The target was the protein component of bacterial ribonuclease P.

Target sequence: MPECFAQHERIKRKTDFQRVYQEGSKRVSSSFILYSTIEQGRSYCRLGITASRKVGNAVVRNRCKRVLREIFRRHKPLLPQGMDIVVVVRRAMTEKRYHEILDEFCCALS

Starting nanobody, numbered sequentially along the chain: QVQLVESGGGVVQPGRSLRLSCAASGFNGDMFYNGWYRQAPGKQRELVASISGVDAIINYADSVKGRFTISRDNSKNTMYLQMNSLKPEDTAVYYCATSLDPESEGYDYWGQGTQVTVSS

Here is the predicted structure of the unmutated complex.
């Protein structure tokens, strides 16, 4: 079984989210804003997801997180080593299909 | 350390305009929530205008709709309040506030305020 999104690959601490917002590269799309930075001394990538209540209810927000985790899981081997990625979900993402979100994600990281 | 500094307050006659600025410093990145509040003598602090979240949803108090405009420039870490058609009841100390957390339920940082006085 692939270990595609382990606990150590999750950004959980508020200070880590804030560091990535402040130090990272910013890419804006209709579904989200993506922040990223490269962490020296680490080989694996991490993902953090922010979905505020303005995006929707808990069911809607959890779907957005599941989609982004799946995209990360499948595409992290193509990413630079040690990348921290924080995705801030926008309301428009809730109306998008998986492949549209995937295209935006890949474009933001290219 | 994050600091917010308001400017542009003053004494003006009714019907005139003022533009308040709020310069934020001590951080990199975006402001996700921006608010202007005011407090008149003997009254509670009230929300005047806000920009909320990554989608930048704008709201105004009913008393200022059509007369005031909130904006922000994240490239300059500055927020603004354009106040047109000022009335004596707009007399107050105006405060800017911000949050750097897109999941915030409130404002983490506040300015010290700038006085606006509308009188003849």
């Amino acid at each position: 079984m692939p270990e595609c999104f382990a606990q150590h690959e999750r950004i959980k601490r508020k200070t880590d989210f804030q560091r990535v917002y402040q130090e990272g590269s910013k890419r804006v799309s209709s579904s989200f804003i993506l922040y990223s930075t490269i962490e020296q001394g680490r080989s694996y990538c991490r993902l953090g997801i922010t979905a505020s209540r303005k995006v929707g209810n808990a069911v809607v927000r959890n779907r957005c997180k599941r989609v982004l985790r799946e995209i990360f899981r499948r595409h992290k081997p193509l990413l630079p080593q040690g990348m921290d990625i924080v995705v801030v979900v926008r309301r428009a993402m809730t109306e998008k299909r998986y492949h549209e979100i995937l295209d935006e994600f890949c474009c933001a990281l290219s | 350390q994050v600091q917010l500094v308001e400017s542009g307050g003053g004494v003006v006659q009714p019907g005139r305009s003022l533009r308040l600025s709020c310069a934020a410093s001590g951080f990199n990145g975006d402001m996700f929530y921006n608010g202007w509040y005011r407090q008149a003598p003997g009254k509670q602090r009230e929300l005047v205008a806000s920009i909320s979240g990554v989608d930048a949803i704008i709201n105004y108090a009913d008393s200022v709709k059509g007369r005031f405009t909130i904006s922000r420039d994240n490239s300059k870490n500055t927020m603004y309040l354009q106040m047109n058609s000022l009335k004596p009841e707009d007399t107050a100390v105006y405060y800017c506030a911000t949050s750097l957390d897109p999941e915030s339920e409130g404002y983490d940082y506040w300015g010290q305020g700038t006085q606006v006085t509308v009188s003849s």

All structures and effects of sequence changes were computed predictions, not measurements.

The first mutant, G29W+D101K, replaced a CDR1 glycine that grazed target Y21 and Q22 and a CDR3 aspartate that formed a salt bridge with target K14. It was predicted to be a far weaker binder than the starting baseline. No reliable pose emerged. Charge repulsion at K14 or crowding by tryptophan could have been responsible.

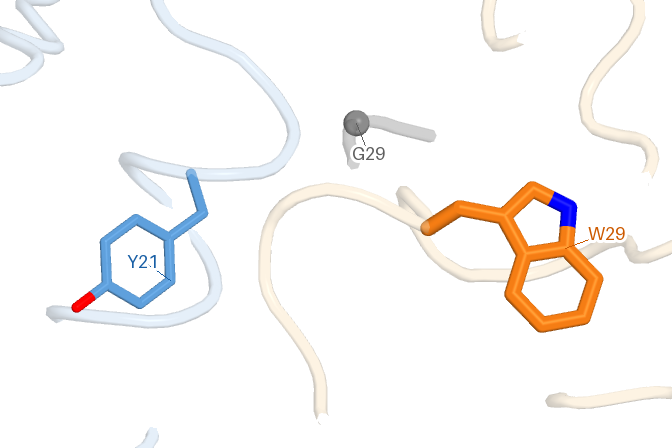
G29W overlaid on the earlier pose near target Y21, with the old side chain gray, the new one orange and target residues blue. The close-ups each come from a single predicted structure, whose polar contacts are dashed; the discussion ignores those that don't recur across predictions.

F27Y added a hydroxyl to a CDR1 ring that had no stable target contact. In the prediction it outperformed the baseline, which it replaced. Y27 rested against target Q22, and binder E103 gained packing with target A51. The more polar ring probably suited the glutamine on this helix.

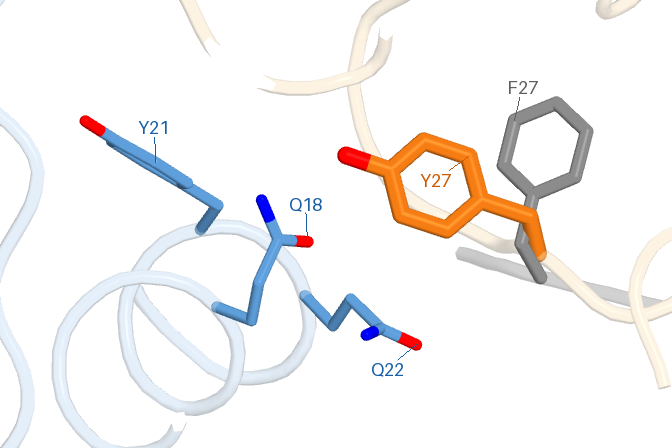
F27Y beside target Q18, Y21 and Q22.

D101L+E103R changed two acidic CDR3 residues: D101 paired with target K14, while E103 lay against target T50 and A51 and hydrogen-bonded to the A51 backbone. The mutant was modelled as a severely compromised binder, without a dependable pose. Making this loop more positive probably suited the basic target surface poorly.

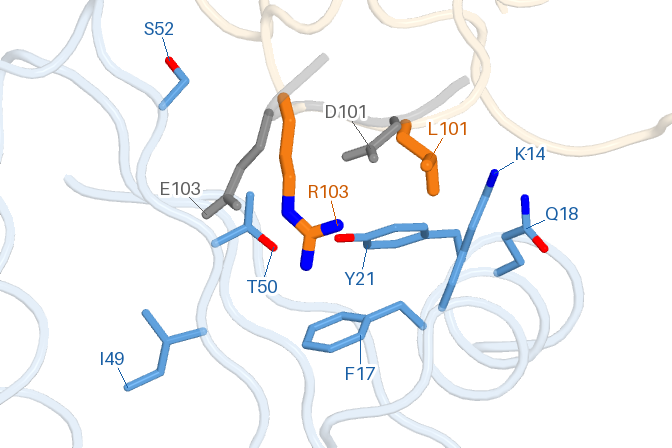
D101L+E103R among target K14, Q18, Y21, T50 and S52.

Y33H+D55L altered a tyrosine that brushed target S52 and K54, and a CDR2 aspartate that paired with target R90 and hydrogen-bonded to the R91 backbone. Predicted binding fell sharply, and the binder could not be placed with confidence. Leucine could supply neither polar interaction, although the histidine may also have contributed.

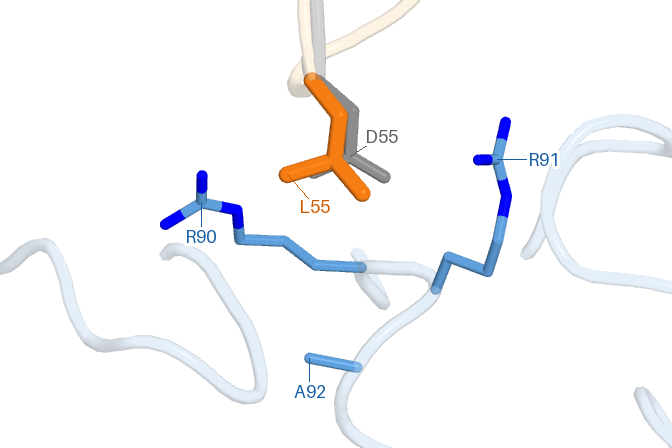
D55L overlaid on the earlier pose near target R90, R91 and A92.

P102F replaced the CDR3 proline nestled against target Y21, T50 and V88. This mutant was expected to bind far more weakly than the baseline. No convincing pose remained, suggesting that the site depended on proline's compact shape or its restraint of the loop.

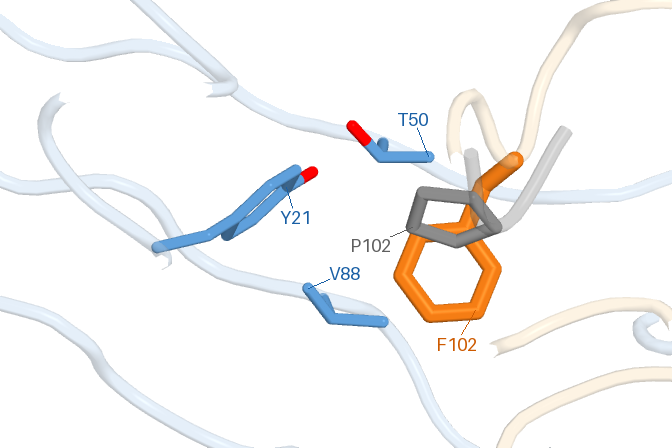
P102F with target Y21, T50 and V88.

Y27F+E105D reverted the tyrosine touching target Q22 and shortened the glutamate paired with target R53. It surpassed the baseline in predicted binding and was carried forward. D105 kept the salt bridge and binder I57 gained packing with target R91, while packing by F27 on Q22 and by E103 on target A51 was absent. Since this mutant differed from the start only by E105D, the gain over the start belonged to that change, perhaps because a shorter side chain gave up less freedom on pairing.

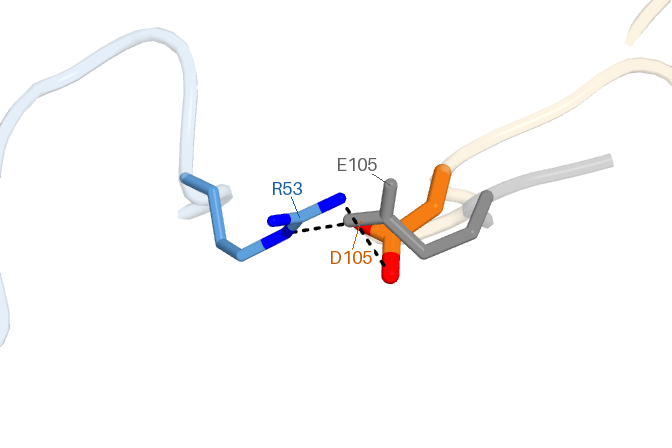
E105D beside target R53.

Y33V replaced a CDR1 ring that lay against target K54 in this baseline. The mutant behaved computationally as a much poorer binder. V33 made no lasting contact, binder V54 lost its backbone hydrogen bond to target R90, and binder D55 moved from target R91 to R90. The tyrosine may have helped position CDR2 as well as touching K54.

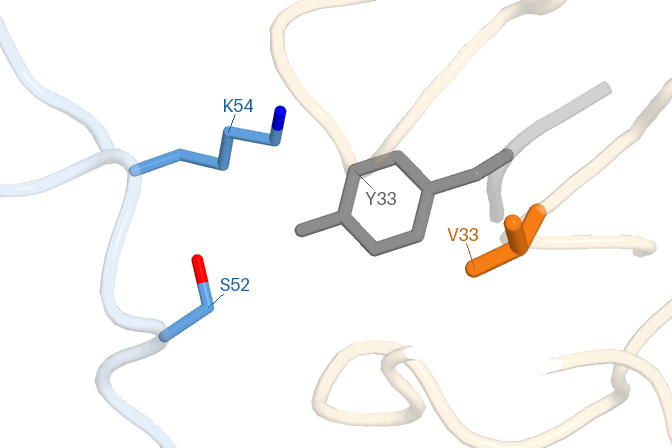
Y33V near target S52 and K54.

F32I+D105P removed an aromatic ring set against target Y21 and Y35, together with the acid paired with target R53. Modelled binding was greatly reduced, with no trustworthy pose. Lost aromatic packing, a lost salt bridge and a backbone constrained by proline were all plausible causes.

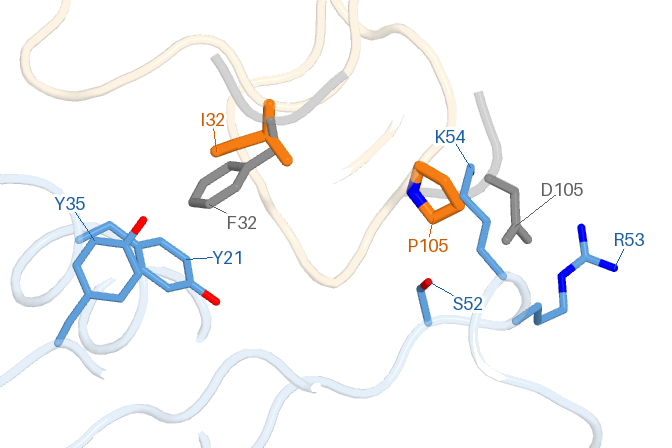
F32I+D105P overlaid on the earlier pose near target Y21, Y35 and R53.

F27Y+N28T+S52D changed three lightly engaged binder residues: N28 grazed target Q22, while F27 and S52 had no persistent contact. The mutant was predicted to be the stronger binder and became the baseline. Y27 hydrogen-bonded to target Q18 and leaned on Q22, T28 remained peripheral, and D52 just reached target K54 and R91. Binder E103 regained packing with target A51, while I57 loosened from R91. The tyrosine had helped before, and D52 may have complemented the nearby positive charge, but their shares were unresolved.

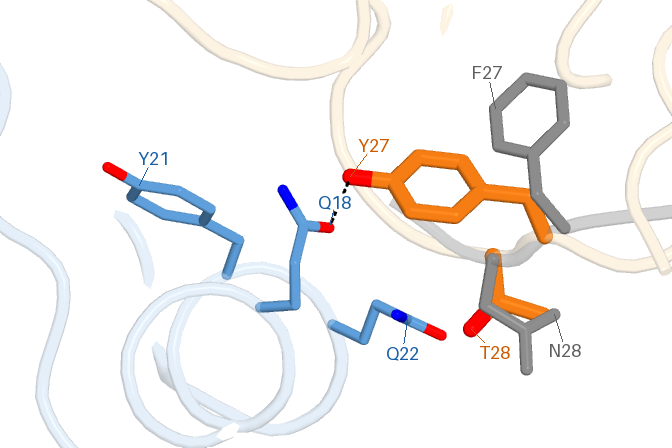
F27Y+N28T beside target Q18, Y21 and Q22.

D101L alone removed the acid paired with target K14. It underperformed the baseline in the prediction. Leucine only skimmed target K14 and Q18, and hydrogen bonds disappeared from binder Y27 and L100 to Q18 and from binder E103 to target A51. The salt bridge thus appeared to steady neighboring interactions.

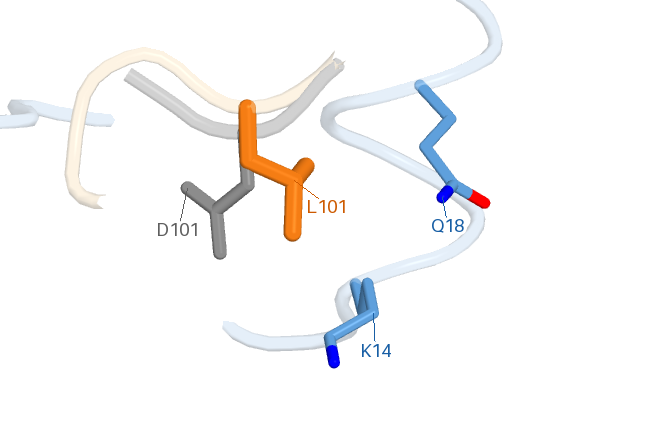
D101L near target K14 and Q18.

Y33R put a positive charge where tyrosine lightly touched target S52 and K54. The mutant was modelled as a heavily impaired binder. R33 found no stable partner, binder V54 lost its backbone hydrogen bond, and the salt bridge from binder D55 switched from target R91 to R90. The resemblance to Y33V suggested that losing the tyrosine mattered more than adding charge.

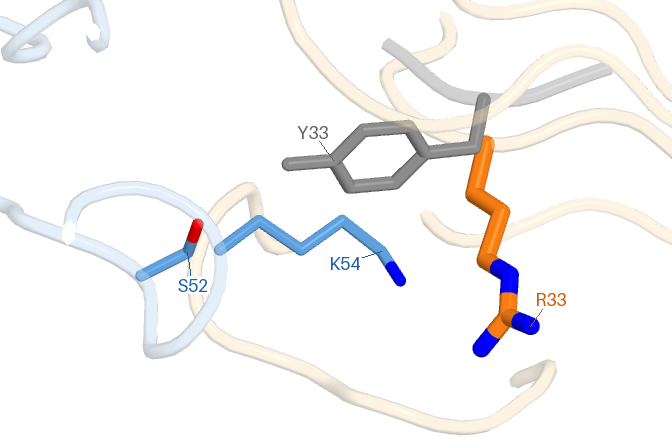
Y33R near target S52 and K54.

T28N restored asparagine at a position that only brushed target Q22. Predicted binding was essentially unchanged, and the baseline kept T28. Asparagine made the same marginal contact, suggesting that N28T had added little to the earlier triple change.

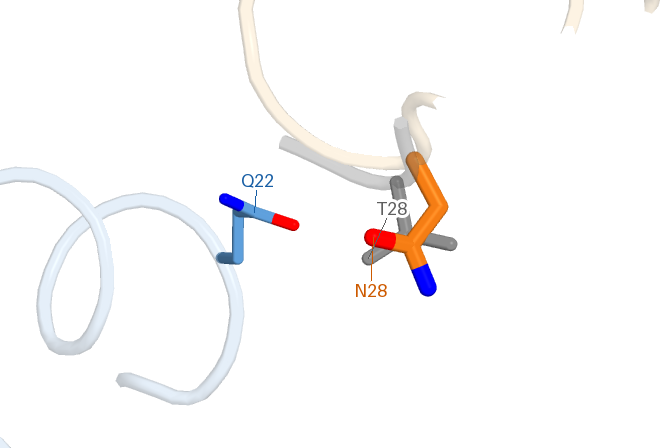
T28N beside target Q22.

P102Y introduced tyrosine where proline fitted against target Y21, T50 and V88. It was computed to be by far the weaker binder and had no well-defined pose. As with phenylalanine, a large aromatic ring probably could not reproduce proline's fit.

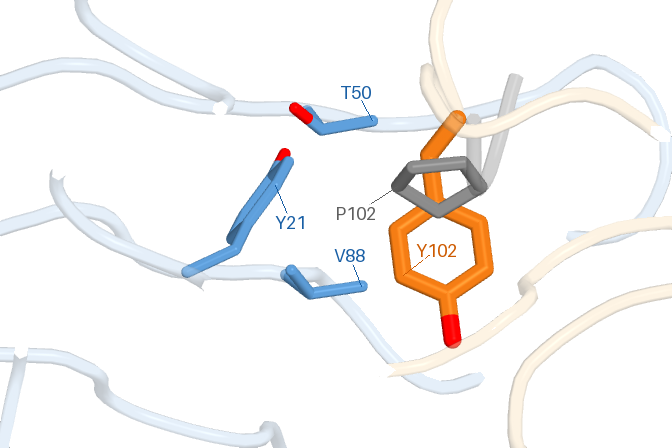
P102Y with target Y21, T50 and V88.

D30F+I57D replaced an aspartate that formed a salt bridge with target K26 and a hydrogen bond with Y35, plus an isoleucine at the edge of target R91. Its predicted binding fell far short of the baseline, and its placement was uncertain. Phenylalanine's inability to make either polar interaction was a likely cause, although I57D was not tested separately.

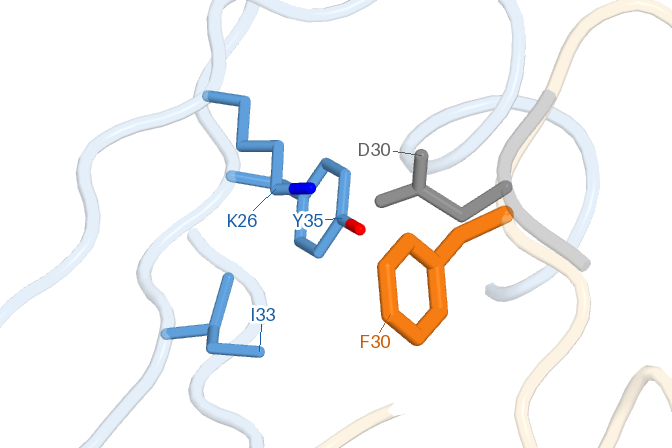
D30F near target K26, I33 and Y35.

D30Y+D55L+P102A affected all three binder loops: D30 engaged target K26 and Y35, D55 held target R91, and P102 met target Y21, T50 and V88. The mutant behaved as a badly compromised binder in the model. With three contact sites altered and no credible pose, the loss could not be assigned to one change.

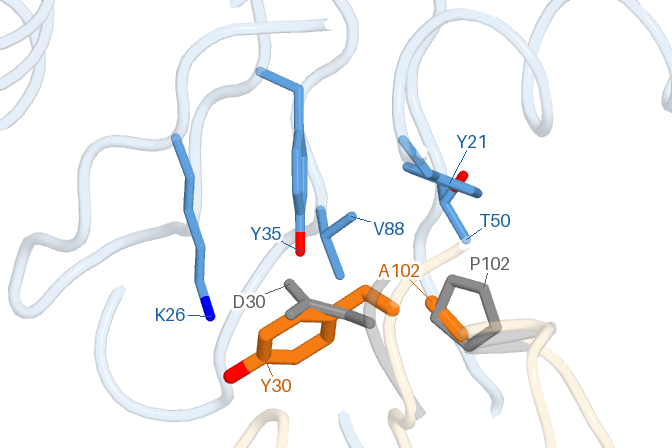
D30Y+P102A overlaid on the earlier pose near target Y21, K26, Y35, T50 and V88.

Y27F+T28N+Y33N changed the tyrosine contacting target Q18 and Q22, the threonine grazing Q22, and the tyrosine bordering target S52 and K54. Expected binding was reduced. F27 lost its contacts, N33 hydrogen-bonded to K54, and binder D55 exchanged its salt bridge with target R91 for one with R90. Keeping a K54 contact may explain why the loss was milder than with Y33V or Y33R, although the accompanying changes blurred the comparison.

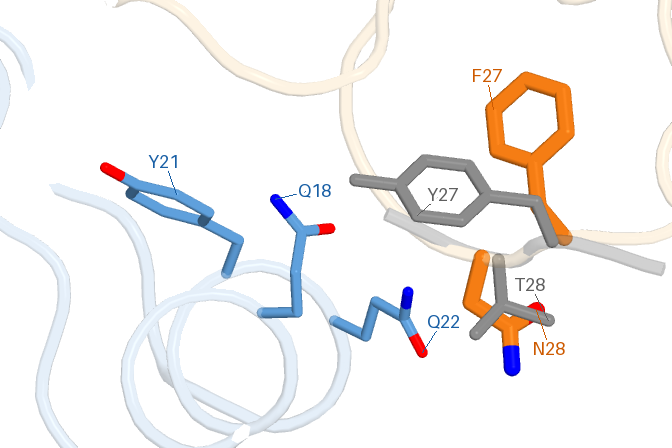
Y27F+T28N beside target Q18, Y21 and Q22.

D30P+D52A+V54I replaced the acid bound to target K26 and Y35, the acid near target K54 and R91, and the valine against target V88 and R90. The mutant was predicted to bind much more weakly. Its pose shifted: P30 met target Y21, A52 met K54, and I54 reached target I33 as well as V88 and R90. Binder Y27 lost both its contacts and F32 left Y21. Losing the D30 interactions may have displaced CDR1, but no change was isolated.

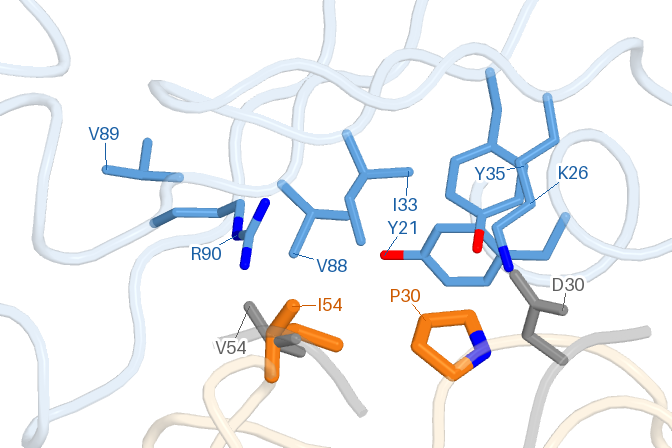
D30P+V54I among target Y21, K26, I33, Y35, V88 and R90.

I57E placed an acid where isoleucine made slight contact with target R91. It roughly matched the baseline in predicted binding and was not retained. E57 formed a salt bridge with R91, which perhaps added little because binder D55 already paired with that arginine.

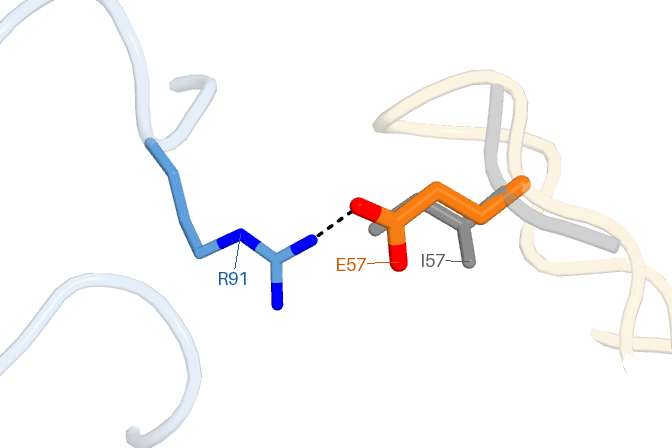
I57E beside target R91.

P102I substituted a branched aliphatic residue for the proline against target Y21, T50 and V88. The mutant was modelled as a poorer binder than the baseline. I102 kept T50 and V88 and added target A51 and S52, but left Y21, while binder Y27 and L100 lost their hydrogen bonds to target Q18. Isoleucine was apparently accommodated better than the aromatic residues without preserving proline's geometry.

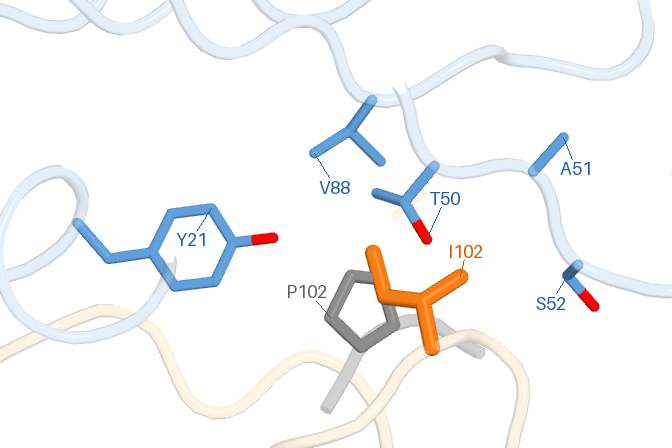
P102I among target Y21, T50, A51, S52 and V88.

The best design overall carried F27Y+N28T+S52D+E105D. It had a confidently modelled interface and was predicted to bind far better than the starting nanobody.

Final sequence: QVQLVESGGGVVQPGRSLRLSCAASGYTGDMFYNGWYRQAPGKQRELVASIDGVDAIINYADSVKGRFTISRDNSKNTMYLQMNSLKPEDTAVYYCATSLDPESDGYDYWGQGTQVTVSS

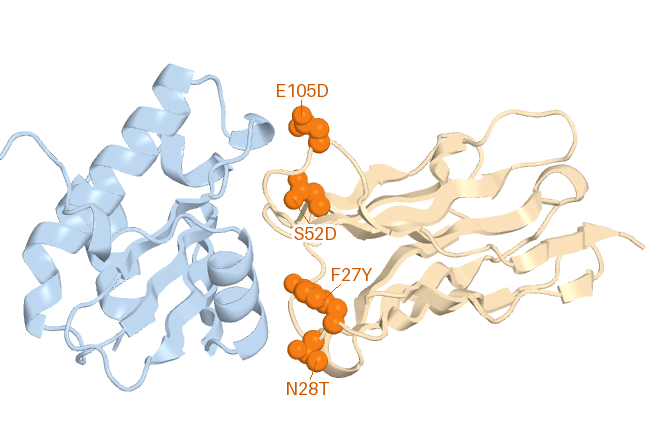
The final complex, with the target pale blue, the binder pale orange and side chains differing from the start shown as orange spheres.

The predictions favored a binder that surrounded a compact hydrophobic contact with acids facing the target's basic residues. At the center, binder P102 met target Y21, T50 and V88, flanked by aromatic F32 against target Y21 and Y35 and aliphatic V54 against target V88 and R90. Around them, binder D30, D55, D101 and D105 paired with target K26, R91, K14 and R53, respectively, and E103 hydrogen-bonded to the target A51 backbone. Support was most direct for proline at binder position 102, aspartate at 101 and 105, and tyrosine at 27 and 33. Evidence for D30, F32, D52, V54, D55 and E103 came only from contacts and combined changes.

The predictions argued against larger residues at binder position 102, removal of the paired acids, and replacement of Y33 despite its sparse contacts. Positions 28 and 57 tolerated the single changes tried, but a second salt bridge to an already paired arginine brought no predicted gain.